The surface this nanobody covers belongs to an Immunity protein 35 domain-containing protein from Actinomycetes. It is a patch of beta strands bordered by loops and helices, where hydrophobic side chains lie among lysine, arginine and acidic residues.

Target sequence: MGAKVMDIEQLMDKLGRSGVTVILKVDDERMAEGGEPWTLVMSGPGLGEQGFIRAESSSLNDCLEQGFVRLRARPGDWEWLTEIL

Starting nanobody: EVQLLESGGGEVQPGGSLRLSCAASGFLIKYDWLSWYRQAPGKQREWVSTIIDGDDTVYAESVKGRFTISRDNAKNTLYLQMSSLRAEDTAVYYCAKLKSGGVVESGEESVEYWGQGTLVTVKP

Backbone model:
């Protein structure tokens, strides 16, 4: 099974333990307007540099995939992200 | 048409506090991502903090717990409350409006419009 959204708690816990602050939200106005309502923001020392990654998308899965591509390009042990994508 | 006007910079003693303001015109800040960046002498401009739609905030590690970004949508103004200031905080601080949509990171390439900058000097 594609387990991408099945265990959000585990995903966020593992990111948090890796030094990544995660904001994941859905915006009701963008949803109603047919825009890109899902937002992922990642920041914190786990990114290896001071900064953030923001992804916005029409689906939660695409939002996570786009953000994780950028996170995997950063220093650190991010290979486990491929098991979720 | 879009303008960002910083104010509130100045000299301050170590451990002191300062509040920067950024008056925006030509767009409503409520709907956009706004950031503060800073450039210390001889250094590249670096990201400090961002406020996103819905008042969520993110901070660079070097300023967490000491700086607070906020906004007043009625005054169309962005703020940066700085406390526990240290010598390494000396820099020109810039207000910035970020590009909309897609995947962005905190580099300068993400900035659509810059303010003029305001100088903060923390005395030795």
């Amino acid at each position: 099974m594609g387990a991408k959204v099945m265990d959000i708690e585990q995903l966020m816990d593992k990111l948090g333990r890796s030094g990544v602050t995660v904001i994941l939200k859905v915006d009701d106005e963008r949803m109603a307007e047919g825009g890109e309502p899902w937002t992922l923001v990642m920041s914190g020392p786990g990114l290896g540099e001071q900064g953030f990654i923001r992804a916005e998308s029409s689906s939660l899965n695409d939002c996570l995939e786009q953000g994780f591509v950028r996170l995997r390009a950063r220093p650190g042990d991010w290979e486990w992200l491929t098991e979720i994508l | 048409e879009v303008q960002l006007l910083e104010s509130g910079g100045g000299e301050v003693q170590p451990g002191g506090s300062l509040r920067l303001s950024c008056a925006a015109s030509g767009f409503l800040i409520k709907y956009d991502w706004l950031s503060w960046y800073r450039q210390a002498p001889g250094k590249q401009r670096e990201w400090v903090s961002t406020i996103i739609d819905g008042d969520d905030t993110v901070y660079a590690e070097s300023v967490k717990g000491r700086f607070t970004i906020s906004r007043d949508n009625a005054k169309n103004t962005l703020y940066l409350q700085m406390s526990s200031l240290r010598a390494e905080d000396t820099a020109v601080y810039y207000c910035a409006k970020l590009k909309s949509g897609g995947v962005v990171e905190s580099g300068e390439e993400s900035v659509e419009y810059w303010g003029q900058g305001t100088l903060v000097t923390v005395k030795p």

Residues are numbered sequentially along each chain, without an antibody numbering scheme. All structures here are computed, so every effect on binding is a prediction rather than a measurement.

At the outset, the binder's CDR3 runs along target residues F52 to E56, pairing backbone with backbone. CDR2 lies over target I23, K25 and S43, CDR1 reaches target V41 and R54, and framework W47 rests on the target loop from Q50 to F52. Each variant is built on, and compared with, the best design so far, called the template.

Binding with V103W is predicted to worsen sharply. In CDR3, valine nestles against target A55, Q66 and R70, where a strand meets a helix. With tryptophan, no reliable bound arrangement emerges, so there are no new contacts to inspect, although excess bulk is a plausible cause.

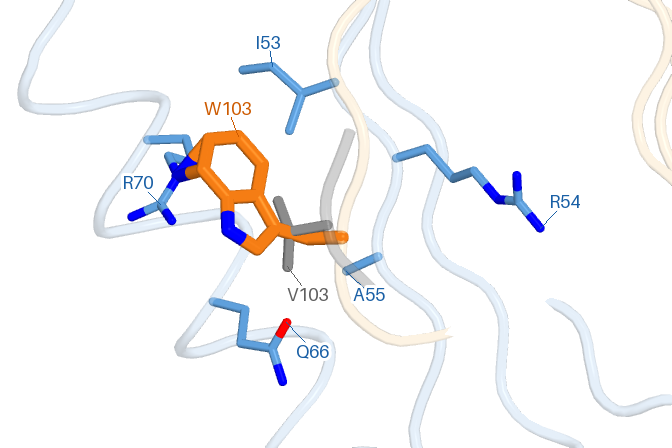
V103W beside target A55, Q66 and R70, with the old side chain in gray, the new one in orange and target residues in blue. In every panel, a dashed line is a polar contact in that particular model; a bond that most other predictions lack is treated as absent in the text.

When introduced into this binder, V58A has essentially no effect on predicted binding. The CDR2 valine rests against target S43, which alanine only grazes. That contact seems to contribute little, and the template keeps its valine.

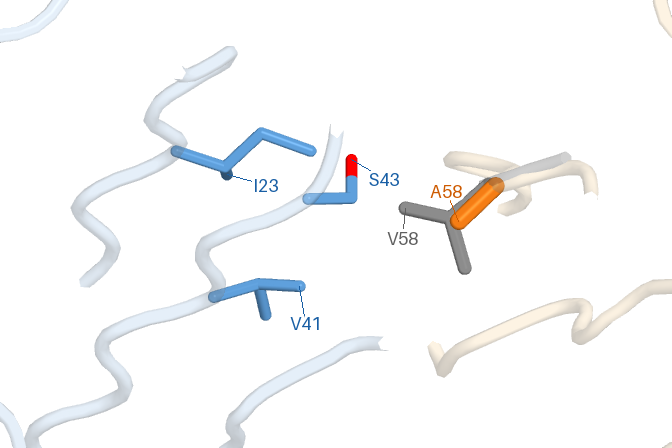
V58A with target I23, V41 and S43.

The I52F variant, set against the template, is a stronger predicted binder. Isoleucine at this CDR2 position only brushes target K25 and V41, whereas phenylalanine lies against the target's own F52 and R54. An aromatic ring suits both another ring and the flat face of an arginine, which may explain the gain. Elsewhere, binder D53 and G101 lose backbone hydrogen bonds and V104 loses its packing with target R54. I52F is carried forward.

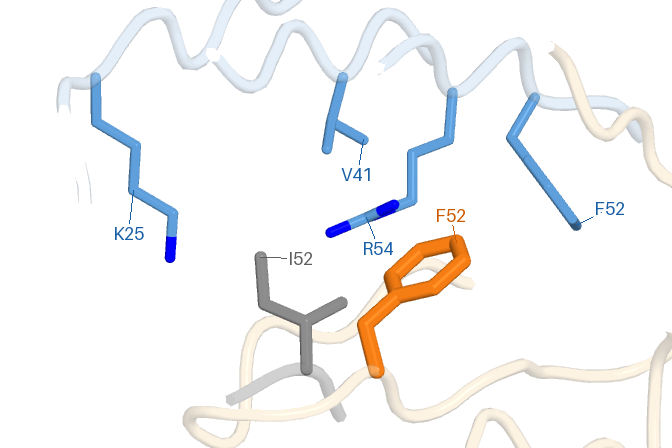
I52F with target K25, V41, F52 and R54.

Basically, Y31H pushes predicted binding downward. The CDR1 tyrosine leans on target E33, but histidine finds no lasting contact, probably because it has less reach. Binder D53 also ends up near the similarly charged target E56.

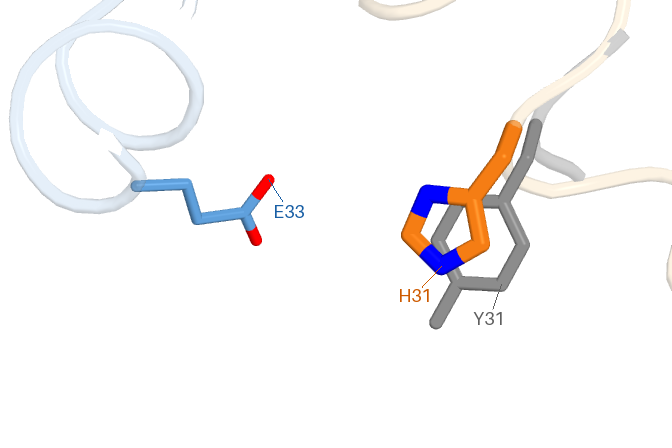
Y31H with target E33.

The computed effect of D56Y on binding is positive. The CDR2 aspartate touches target I23 and forms a salt bridge with target K25. Tyrosine gives up the bridge but covers both I23 and V41 of the target, while binder V104 regains its packing with target R54. Covering these hydrophobic strand residues appears to be worth more than the charge pair. D56Y joins the template.

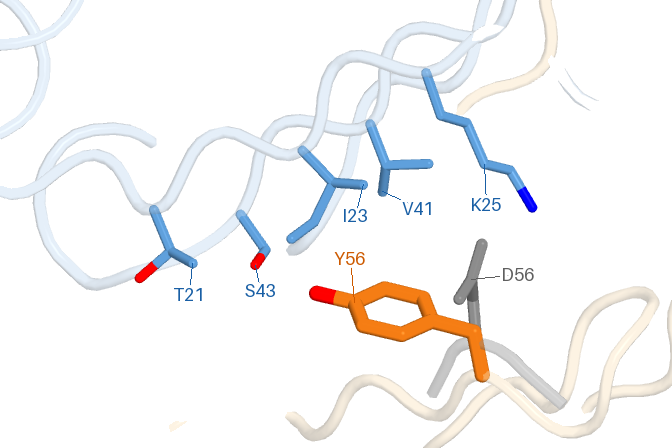
D56Y with target I23, K25, V41 and S43.

Binding with E105F is expected to worsen greatly. The CDR3 glutamate lies against target I53 and R70 and forms salt bridges with target R70 and R74. Phenylalanine preserves the packing but neither bridge, which suggests that negative charge is what matters beside this pair of arginines.

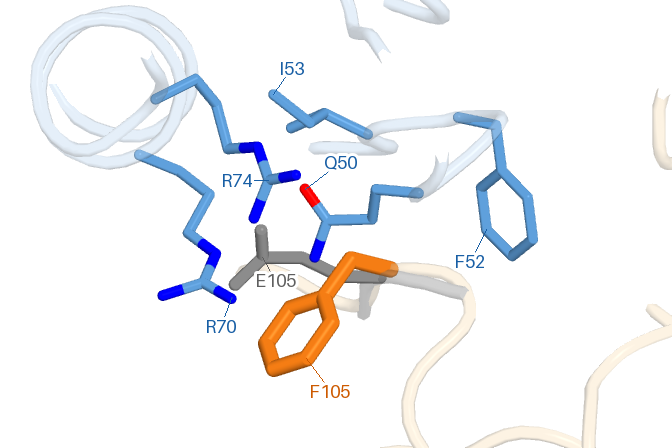
E105F with target I53, R70 and R74.

When introduced into the binder, F52W impairs modelled binding. The larger ring leaves target F52 and R54 for target I23 and V41. Binder Y56 loses its contact with V41, and binder D53 loses a salt bridge to R54. New contacts from binder W33, K99 and G101 apparently do not compensate, so where the ring sits may count for more than its area.

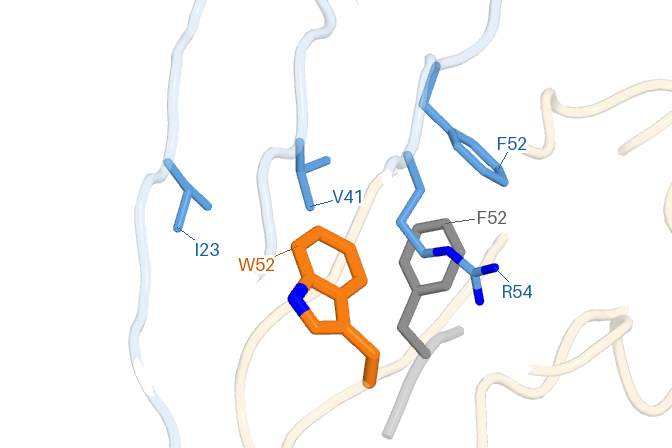
Binder F52W with target I23, V41, F52 and R54.

Set against the template, the F52R variant is predicted to be a far weaker binder. The ring's packing with target F52 and R54 disappears, and the new positive charge lands near target R30. Binder W33 gains contacts, while Y31 and D53 each lose one. Repulsion on top of lost packing probably accounts for the size of the drop.

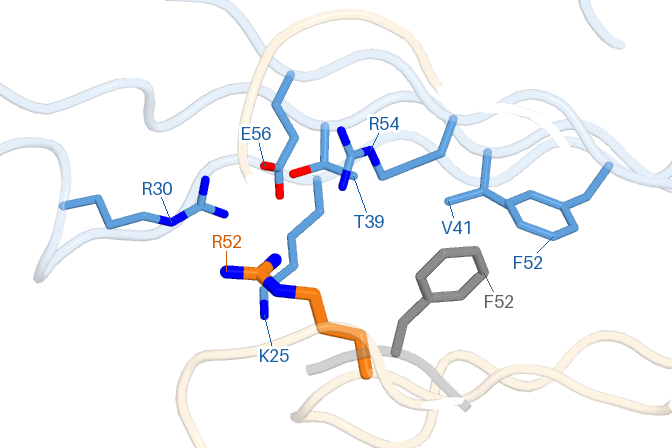
Binder F52R with target R30, F52 and R54.

F52Q pushes computed binding downward. Glutamine merely skims target I23, K25 and V41, with no hold on target F52 or R54, and the neighbouring binder residues shuffle their contacts. Losing the ring without adding a repelling charge would fit a smaller penalty than that of arginine.

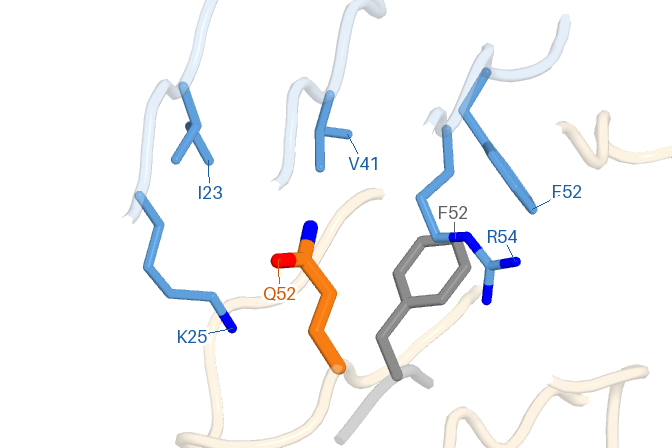
Binder F52Q with target I23, K25, V41, F52 and R54.

The predicted effect of V103Y on binding is strongly negative. Tyrosine keeps contact with target R70 and even hydrogen bonds to it, but abandons target A55 and Q66. Binder E105 also loses both its packing and its salt bridge with R70. Taken with the tryptophan result, this suggests a site that fits a compact side chain and accommodates large rings poorly.

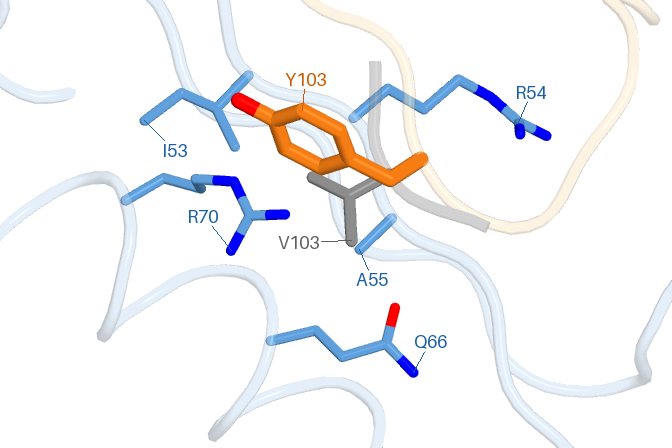
V103Y with target A55, Q66 and R70.

Binding with W33T is predicted to improve. In the template, this CDR1 tryptophan simply rests on target R54, and threonine keeps that contact while adding a hydrogen bond. The surrounding contacts change too: binder K30 forms a salt bridge with target E29, and binder Y31 leaves target E33 to lie against D27 and hydrogen bond to E29. The smaller, polar residue may let the loop settle more favorably, despite the loss of the bridge from binder D53 to R54. W33T is carried forward.

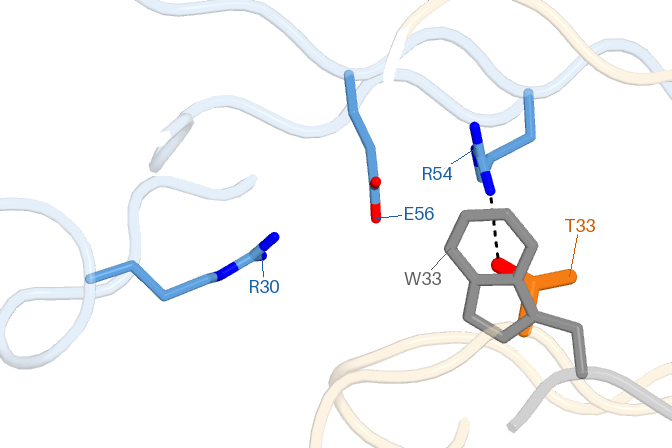
W33T with target R30, R54 and E56.

Introduced into this new template, T33I impairs predicted binding. Isoleucine is branched like threonine and still touches target R54, but has no hydroxyl for the hydrogen bond. Binder Y31 returns to target E33, giving up D27, E29 and R30, while binder D53 regains polar contacts. The hydroxyl probably matters, though its own bond cannot be separated from the shift in the loop.

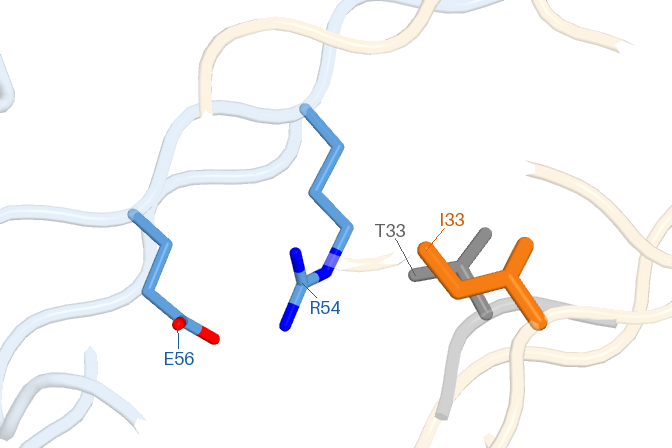
T33I with target R54 and E56.

The G101L variant is modelled as a weaker binder than the template. The CDR3 glycine makes backbone hydrogen bonds to target R54 and E56, which leucine trades for a contact with target G35. Binder S100 picks up a bond to R54, and the contacts of binder Y31 rearrange. Glycine likely permits a backbone shape that leucine cannot easily adopt.

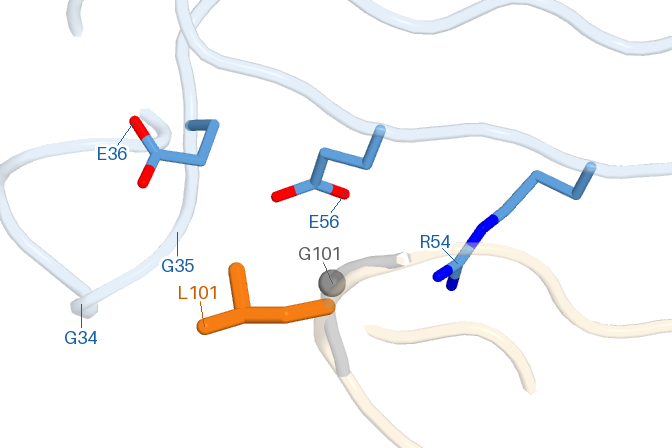
G101L with target G35, R54 and E56.

The expected effect of D53N on binding is about neutral. The CDR2 aspartate forms salt bridges with target K25 and R30 but also sits near the acidic target D27. Asparagine stays against K25 and hydrogen bonds to target K25, D27 and T39. The new bonds and relief from repulsion seem to balance the lost bridges, and the template retains aspartate.

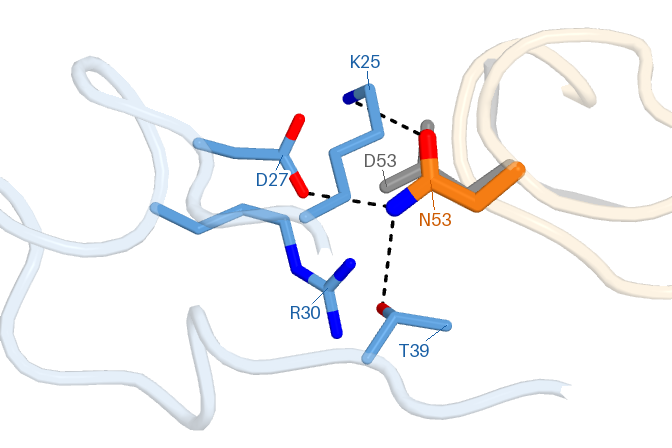
D53N with target K25, D27, R30 and T39.

Predicted binding with V104D worsens severely. Both residues keep the CDR3 backbone paired with that of target R54, but aspartate replaces valine's packing on this arginine with a salt bridge. Binder L98 moves from target F52 to R54, and binder Y31 loses packing on target D27 and R30 while gaining it on E29. Valine favors strand geometry and aspartate is costly to strip of water, either of which could outweigh the charge pair.

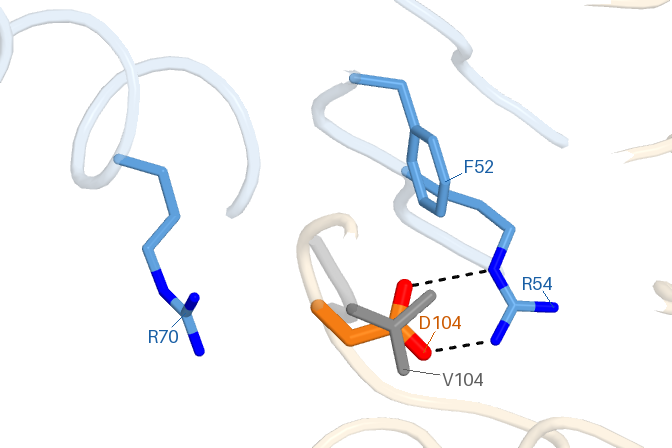
V104D with target F52, R54 and R70.

When introduced into the binder, K99L leaves computed binding about the same. This CDR3 position hydrogen bonds to target R54 through its backbone, and leucine does so just as lysine does. The side chain appears to matter little, and lysine stays.

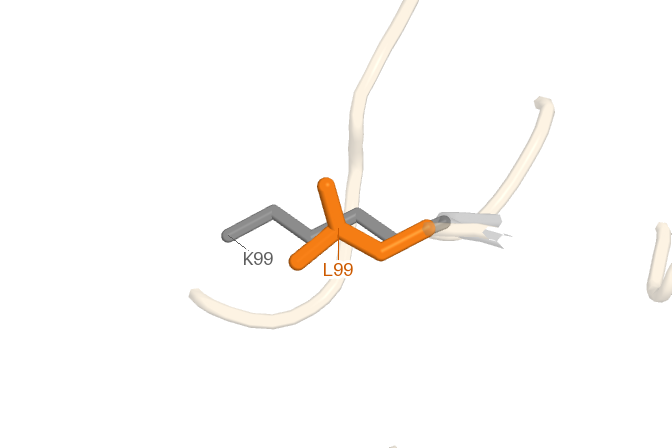
K99L in close-up, with no target residue near enough to be drawn.

The F52A variant, set against the template, is a weaker predicted binder. The binder's phenylalanine now spans target V41, F52 and R54, whereas alanine scarcely reaches V41. Binder Y31 also loses contact with target D27. A methyl group is presumably too small to cover this patch.

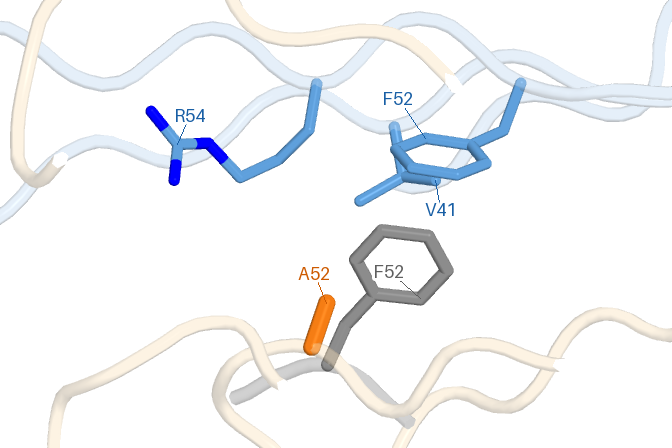
Binder F52A with target V41, F52 and R54.

The best design overall is W33T/I52F/D56Y. It is predicted to bind far better than the starting nanobody, and its interface is modelled with confidence.

Final sequence: EVQLLESGGGEVQPGGSLRLSCAASGFLIKYDTLSWYRQAPGKQREWVSTIFDGDYTVYAESVKGRFTISRDNAKNTLYLQMSSLRAEDTAVYYCAKLKSGGVVESGEESVEYWGQGTLVTVKP

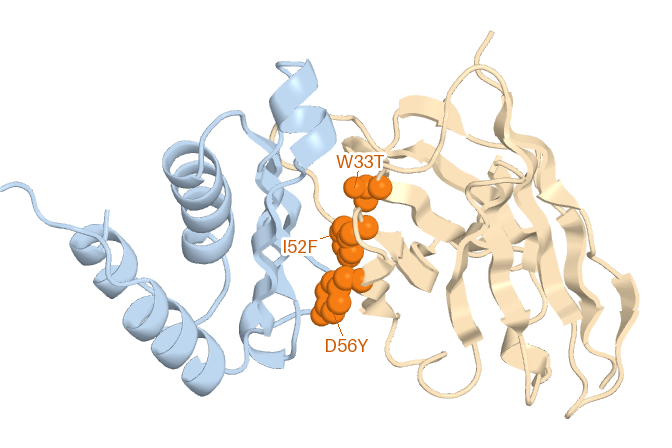
The whole final complex, with the target in pale blue, the binder in pale orange and the side chains of W33T/I52F/D56Y as orange spheres.

Against this target, the predictions favor a CDR3 that pairs with the backbone of target R54 and E56. That segment of the binder does best with glycine at 101, compact valines at 103 and 104, and an acidic residue at 105 facing target R70 and R74. In CDR2, they favor phenylalanine at 52 over target V41, F52 and R54, and tyrosine at 56 over target I23 and V41. In CDR1, they favor a small hydrogen-bonding threonine at 33 beside target R54, and a tyrosine at 31 that reaches target D27, E29 and R30. Binder positions 53, 58 and 99 each tolerate the one substitution tried.

The predictions argue against large rings at binder position 103, a bulky replacement for the glycine at 101, and loss of the charge at 105 or the hydroxyl at 33. They also disfavor exchanging the packing at 104 for a negative charge. At binder position 52, every alternative tried falls short of phenylalanine, and the one most to avoid is a positive charge next to target R30.